# Fitting a minibinder to the surface of Cmr5

The surface this binder covered on Cmr5, a CRISPR type III-B/RAMP module-associated protein from Halomonas, was mostly helical. One stretch ran from a glycine-containing turn, past alanines and phenylalanines, to a polar end bearing lysine and arginine. A neighboring stretch added leucines, a methionine and a tyrosine.

Target sequence: MSSSSGRSLRLVEQRRAEFALQRLQEALAESENSQYQHTQLKSYLRRLPAMIQMNGFGQAMAFYFAKRTNYAAYGVIYKLLEDWLCGDGAVYAGQAVTPGLHPAEPVLLQALMSQDQHHYRRATAETQAMLAWAKKFAEALIVKDDVEEAR

Starting minibinder, 65 residues: MSNSPNGLKRRSRLIVQLVLKTVKEFAKKHGGDEEKMKEFYKELIKKFDEWSEIESDEDLEKLLQ

The binder's opening loop lay near target M113, Q117 and Y120. Its first helix crossed target G58, Q59, L109 and M113, while its second followed the target from A62 to N70. All structures and binding changes here came from a structure prediction model's view of each interface, with nothing measured.

Each mutant was compared with its parent, the best design up to that point. Substitutions always refer to the binder.

## 1. S12E

S12, in the first helix, hydrogen-bonded to target Q59 and the backbone of N55. From the prediction, it would seem that S12E left affinity for the target far higher.

The glutamate rested against target N55 and G56 and hydrogen-bonded to Y120 and the backbone of F57 and G58. Those last two residues begin a helix, where free backbone NH groups probably suited a carboxylate. This mutant became the parent.

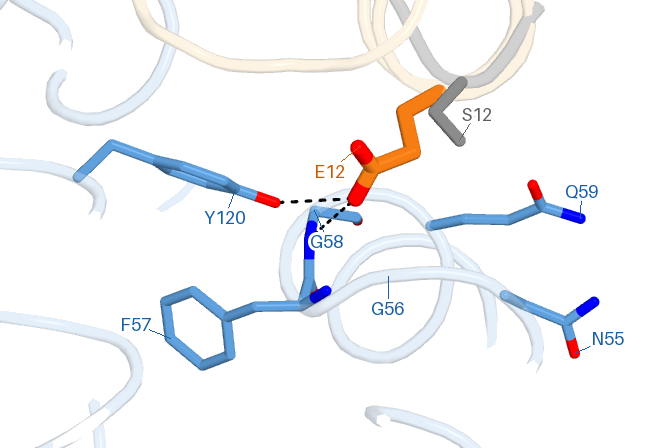
S12E beside target N55 to Q59 and Y120, with the old side chain gray, the new one orange and target residues blue. The close-ups each come from a single predicted structure, whose polar contacts are dashed; the discussion ignores those that don't recur across predictions.

## 2. E12N/D49E

E12 bonded to target F57, G58 and Y120, while D49, in the second helix, formed a salt bridge with target K67. Following E12N/D49E, the binder was predicted to bind far less tightly.

The model could not place it reliably. Asparagine is shorter than glutamate and uncharged, so it may have failed to sustain those bonds, though the pair left the blame unsettled.

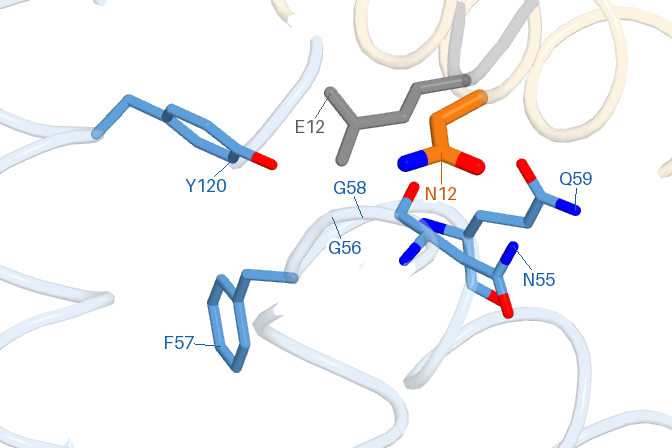
E12N, overlaid on the parent's pose, near target N55 to Q59 and Y120.

## 3. E12D/I45T

E12 sat at the turn around target G56, and I45, in the second helix, touched target K67, T69 and N70. If E12D/I45T was made, binding was expected to be poorer.

D12 bonded only to target Q59, suggesting that charge without reach was insufficient. T45 made hydrogen bonds to target T69 and the backbone of A66, but its own effect could not be separated.

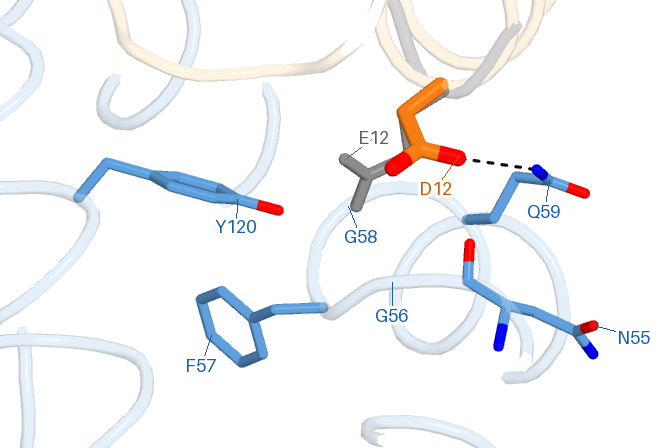
E12D with target N55 to Q59 and Y120.

## 4. D49E

D49 paired with the positive charge of target K67. According to the prediction, the D49E mutant bound much as the parent did.

E49 found no lasting partner, and binder V23 lost its contact with target F65. The salt bridge apparently contributed little, which pointed to E12N as the trouble in mutant 2. The parent kept D49.

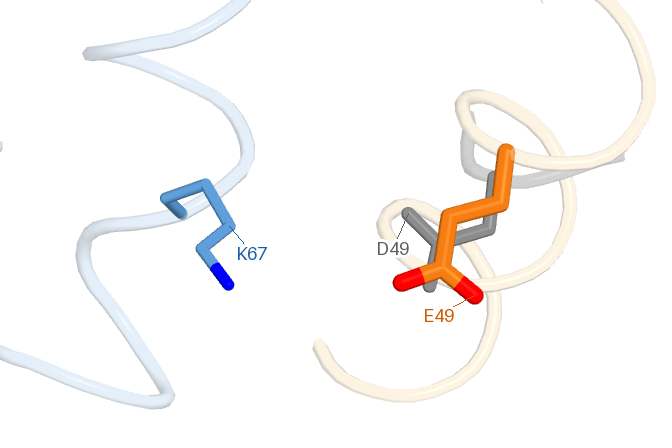
D49E with target K67.

## 5. E12S/R13N

E12 bonded to the target backbone and Y120, and its neighbor R13 leaned on target M113. After E12S/R13N, the modelled binder held on far more loosely than the parent.

No dependable binding arrangement emerged. Restoring serine presumably undid the first gain, and shortening R13 may also have uncovered the target methionine.

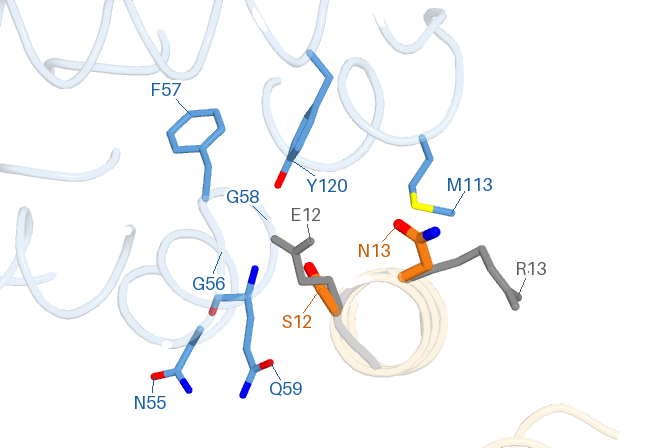
E12S/R13N, overlaid on the parent's pose, with target N55 to Q59, M113 and Y120.

## 6. N6T/V16I

N6, in the opening loop, touched target M113 and bonded to its backbone. V16, in the first helix, sat against target G58, L109 and M113. Applied to this binder, N6T/V16I yielded tighter predicted binding.

T6 stayed against M113 without the hydrogen bond. I16 kept valine's partners and added target L112, while E12 gained a bond to the backbone of target Q59. Isoleucine's extra carbon plausibly filled the hydrophobic patch better, although neither substitution was tested alone. Both were carried forward.

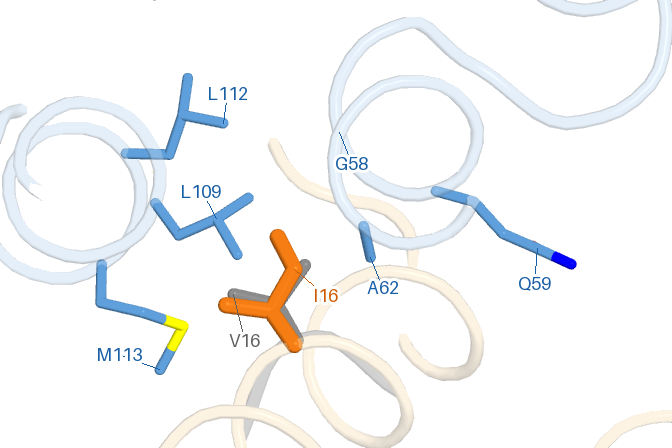
V16I among target G58, Q59, A62, L109, L112 and M113.

## 7. L8K/F40L

L8, in the opening loop, rested on target Y120, whereas F40, in the second helix, had no regular target contact. It would seem that L8K/F40L left predicted affinity far lower.

The placement was too uncertain to read contacts from. Lysine may have brought charge into a spot suited to hydrocarbon, or F40L may have disturbed the binder's own packing.

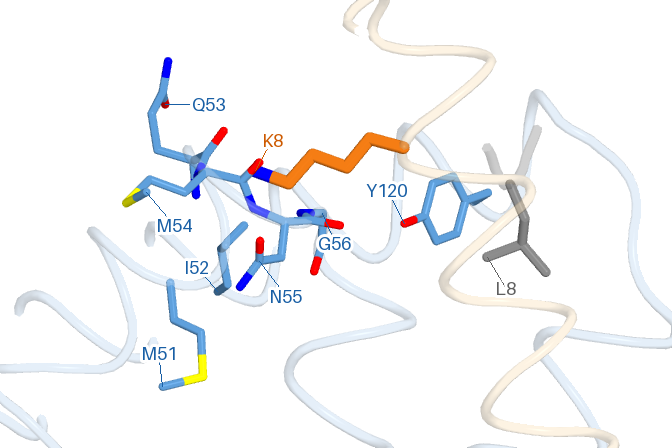
L8K, overlaid on the parent's pose, with target M51 to G56 and Y120.

## 8. V23I/F48W

V23, in the first helix, grazed target F65 and P106. F48, in the second, lay across target A62, F63 and A66. Following V23I/F48W, the binder was expected to bind much less tightly.

I23 met target F65, but W48 lost A66. Binder V19 and L20 also lost their respective contacts with target F65 and L109. The added bulk may have kept the helices from seating properly.

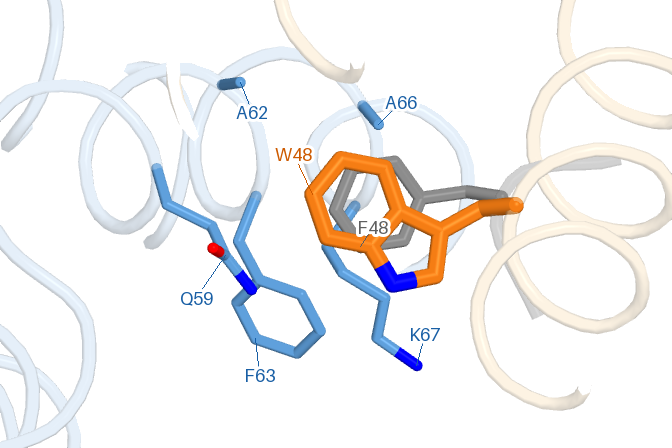
F48W with target Q59, A62, F63, A66 and K67.

## 9. L8K/I15G

L8 contacted target Y120, and I15, in the first helix, only brushed target A62. If L8K/I15G was made, predicted binding was far poorer.

Again the model found no convincing placement. The recurrence cast suspicion on lysine at position 8, but glycine tends to destabilize helices and offered another explanation.

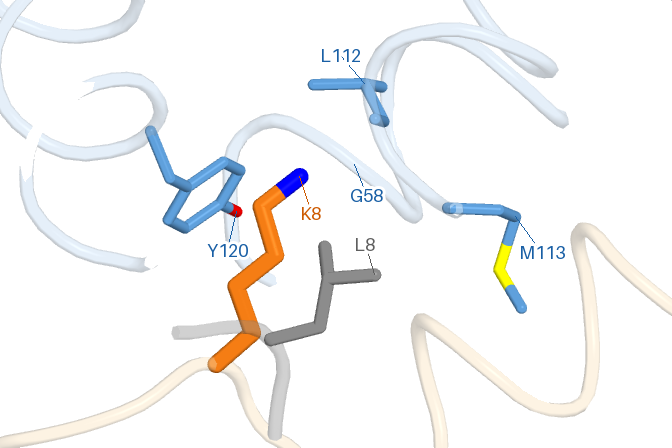
L8K, overlaid on the parent's pose, with target G58, L112, M113 and Y120.

## 10. K9E/I16L

Loop residue K9 lightly touched target M54, while I16 nestled among target G58, L109, L112 and M113. According to the prediction, K9E/I16L bound far worse than the parent.

There was no trustworthy complex to inspect. Leucine branches differently from isoleucine and might have fitted poorly, but the charge reversal could equally have been responsible.

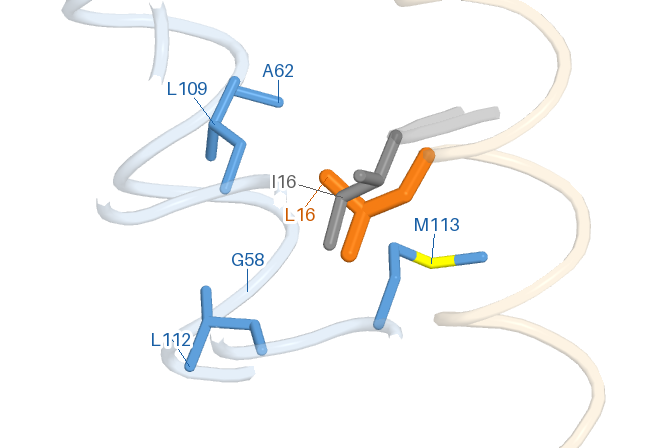
I16L with target G58, A62, L109, L112 and M113.

## 11. Y41D/F48Y

In the second helix, Y41 touched target T69 and bonded to it through its own backbone, while F48 covered target A62, F63 and A66. After Y41D/F48Y, the binder was predicted to hold on more tightly than the parent.

D41 formed a salt bridge with target R68 and still touched T69. Y48 retained all of phenylalanine's partners, and binder V23 settled against target P106, though I45 left T69. Matching the arginine's charge while preserving the ring's fit could explain the shared gain. Both substitutions entered the parent.

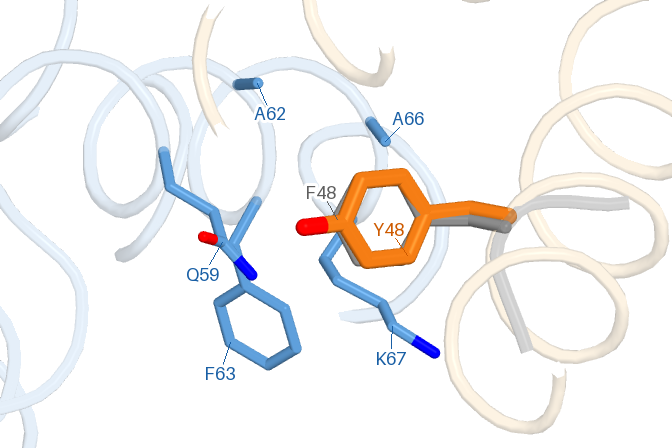
F48Y with target Q59, A62, F63, A66 and K67.

## 12. E12S/Y48Q

E12 now bonded to target Y120 and the backbone of G58 and Q59, and Y48 lay on target A62, F63 and A66. Applied together, E12S/Y48Q yielded a far looser binder in the model.

Its position on the target was unresolved. Removing both the carboxylate and the aromatic ring probably weakened the hold of each helix.

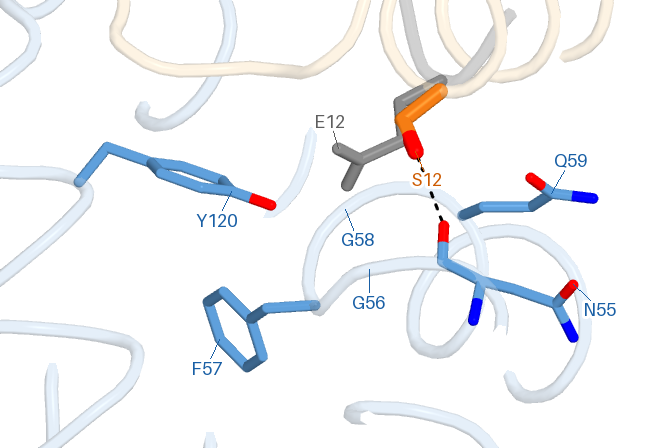
E12S with target N55 to Q59 and Y120.

## 13. L8F

L8 sat against the ring of target Y120. It would seem that L8F left computed affinity lower.

F8 reached target L112 and M113 as well as Y120, but binder I16 lost L112. The larger ring may have competed with I16 for the same patch, a reminder that enlarging one residue's footprint can cost its neighbor.

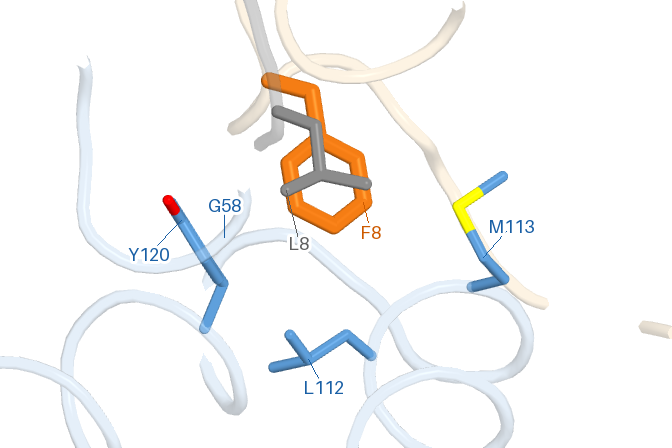
L8F with target G58, L112, M113 and Y120.

## 14. L8V/R13L

L8 touched target Y120, and R13 lay along target M113. Following L8V/R13L, the binder was predicted to bind far less tightly.

V8 and L13 kept those same partners, so the contacts did not explain the large drop.

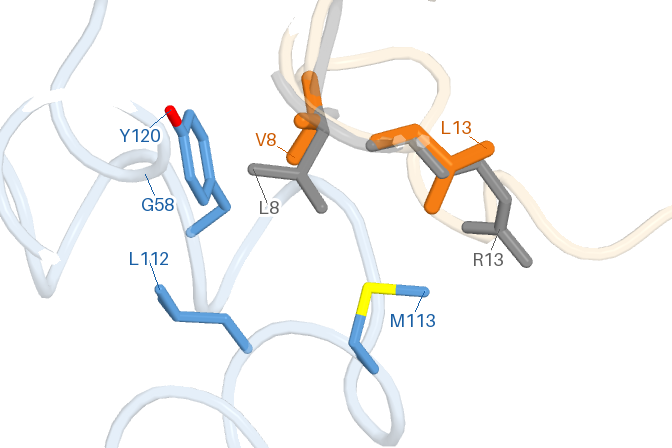
L8V/R13L with target G58, L112, M113 and Y120.

## 15. H30Q

H30, late in the first helix, made no sustained contact with the target. If H30Q was made, binding was expected to be comparable.

Q30 likewise stayed off the interface, probably explaining the indifference, although binder L44 lost touch with target F65. The substitution was not kept.

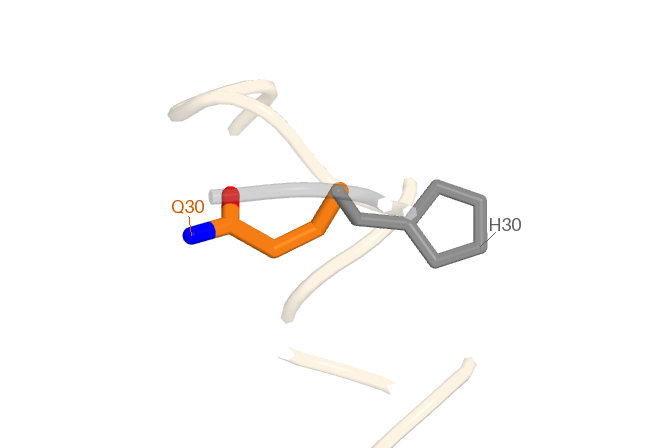
H30Q, with no target residue close enough to draw.

## 16. T6H/Y48M

T6 rested on target M113, and Y48 on target A62, F63 and A66. According to the prediction, T6H/Y48M bound worse than the parent.

H6 only skimmed target M113 and its surroundings. M48 kept tyrosine's partners, but several contacts elsewhere disappeared, including binder V23 with target P106 and binder D49 with target K67. A looser loop or the loss of a rigid ring may have shifted the binder.

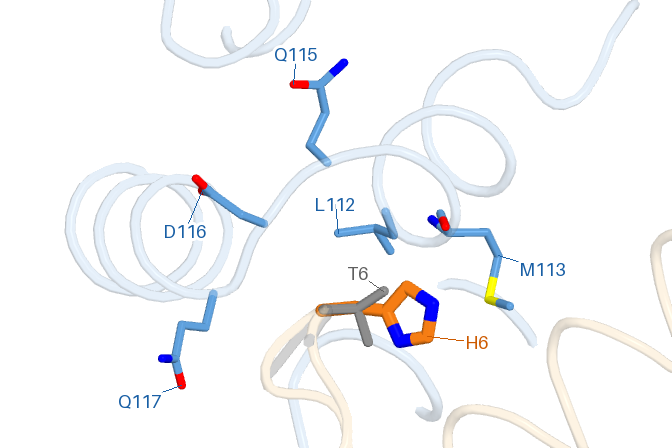
T6H with target L112, M113, Q115, D116 and Q117.

## 17. E12D

E12 hydrogen-bonded to target Y120 and the backbone of G58 and Q59. After E12D alone, the modelled binder held on far more loosely than the parent.

D12 engaged only target Q59, and binder I16 lost target L112. Aspartate has the same charge but one fewer methylene, so reach appeared to be decisive.

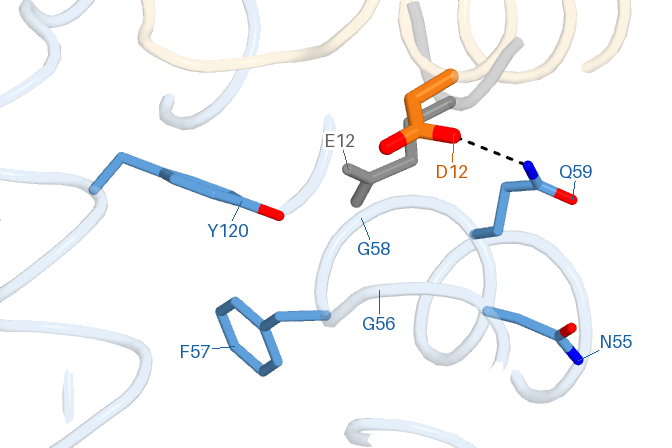
E12D beside target N55 to Q59 and Y120.

## 18. T6G/D41Y

T6 touched target M113, while D41 paired with target R68 and touched T69. Applied to this binder, T6G/D41Y yielded looser predicted binding.

G6 made only glancing contact with target Q117 and Y120, and binder P5 lost its backbone bond to Q117. Y41 kept T69 but lacked the salt bridge. A floppier loop, the missing charge, or both could have been responsible.

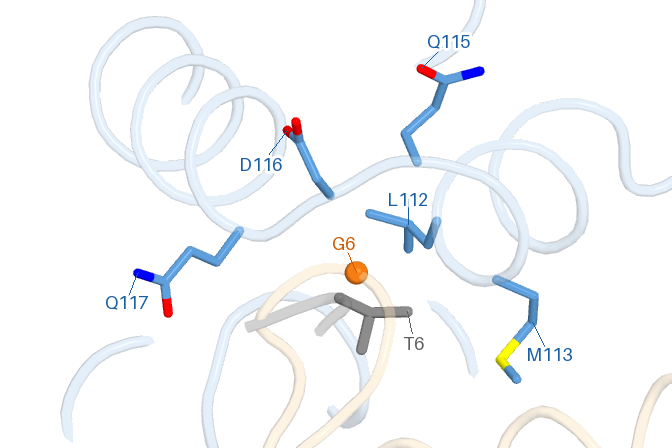
T6G with target L112, M113, Q115, D116 and Q117.

## 19. M37E/I45A

In the second helix, M37 had no consistent target partner, and I45 pressed against target K67 and N70. It would seem that M37E/I45A left predicted affinity higher.

E37 also lacked a partner, and A45 merely brushed target A66, K67, T69 and N70, so the contacts offered no clear explanation. Alanine's preference for helices, or extra negative charge on the helix facing target K67 and R68, might have helped. Both substitutions were kept.

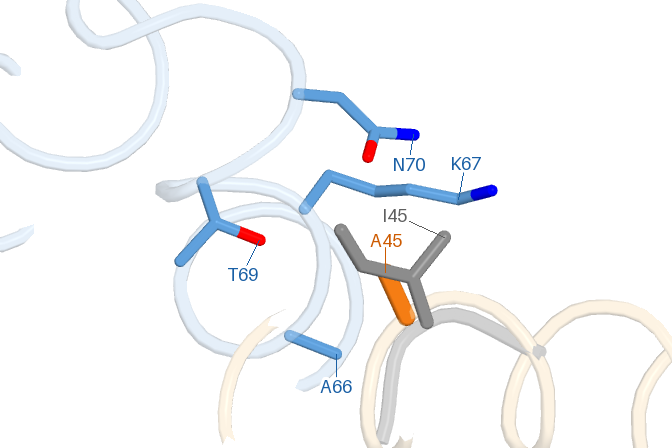
I45A with target A66, K67, T69 and N70.

## What Cmr5 wants from a binder

The best design was mutant 19, carrying N6T/S12E/V16I/M37E/Y41D/I45A/F48Y. It was predicted to bind far better than the start, with a confidently modelled interface.

Final sequence: MSNSPTGLKRRERLIIQLVLKTVKEFAKKHGGDEEKEKEFDKELAKKYDEWSEIESDEDLEKLLQ

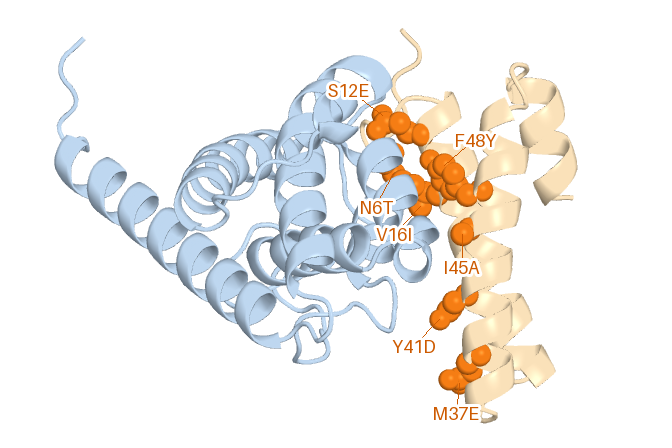
The final complex, with the target pale blue, the binder pale orange and side chains that differ from the start as orange spheres.

Above all, the predictions favored glutamate at binder position 12, long enough to reach target Y120 and the backbone of F57 to Q59. Nearby, they favored leucine at 8 against target Y120 and isoleucine at 16 against target L109, L112 and M113. Threonine at 6 and arginine at 13 also fared best, though they and position 16 were only changed in pairs.

On the second helix, paired substitutions favored tyrosine at 48 over target A62, F63 and A66, where phenylalanine also fitted, and aspartate at 41 opposite target R68. A small residue at 45 was favored together with an acid at 37. Swaps at 30 and 49 mattered little.

The clearest things to avoid were a shorter side chain at 12 and phenylalanine at 8. With less certainty, the predictions also argued against lysine or valine at 8, glycine at 6 or 15, and extra bulk at 23 and 48 together.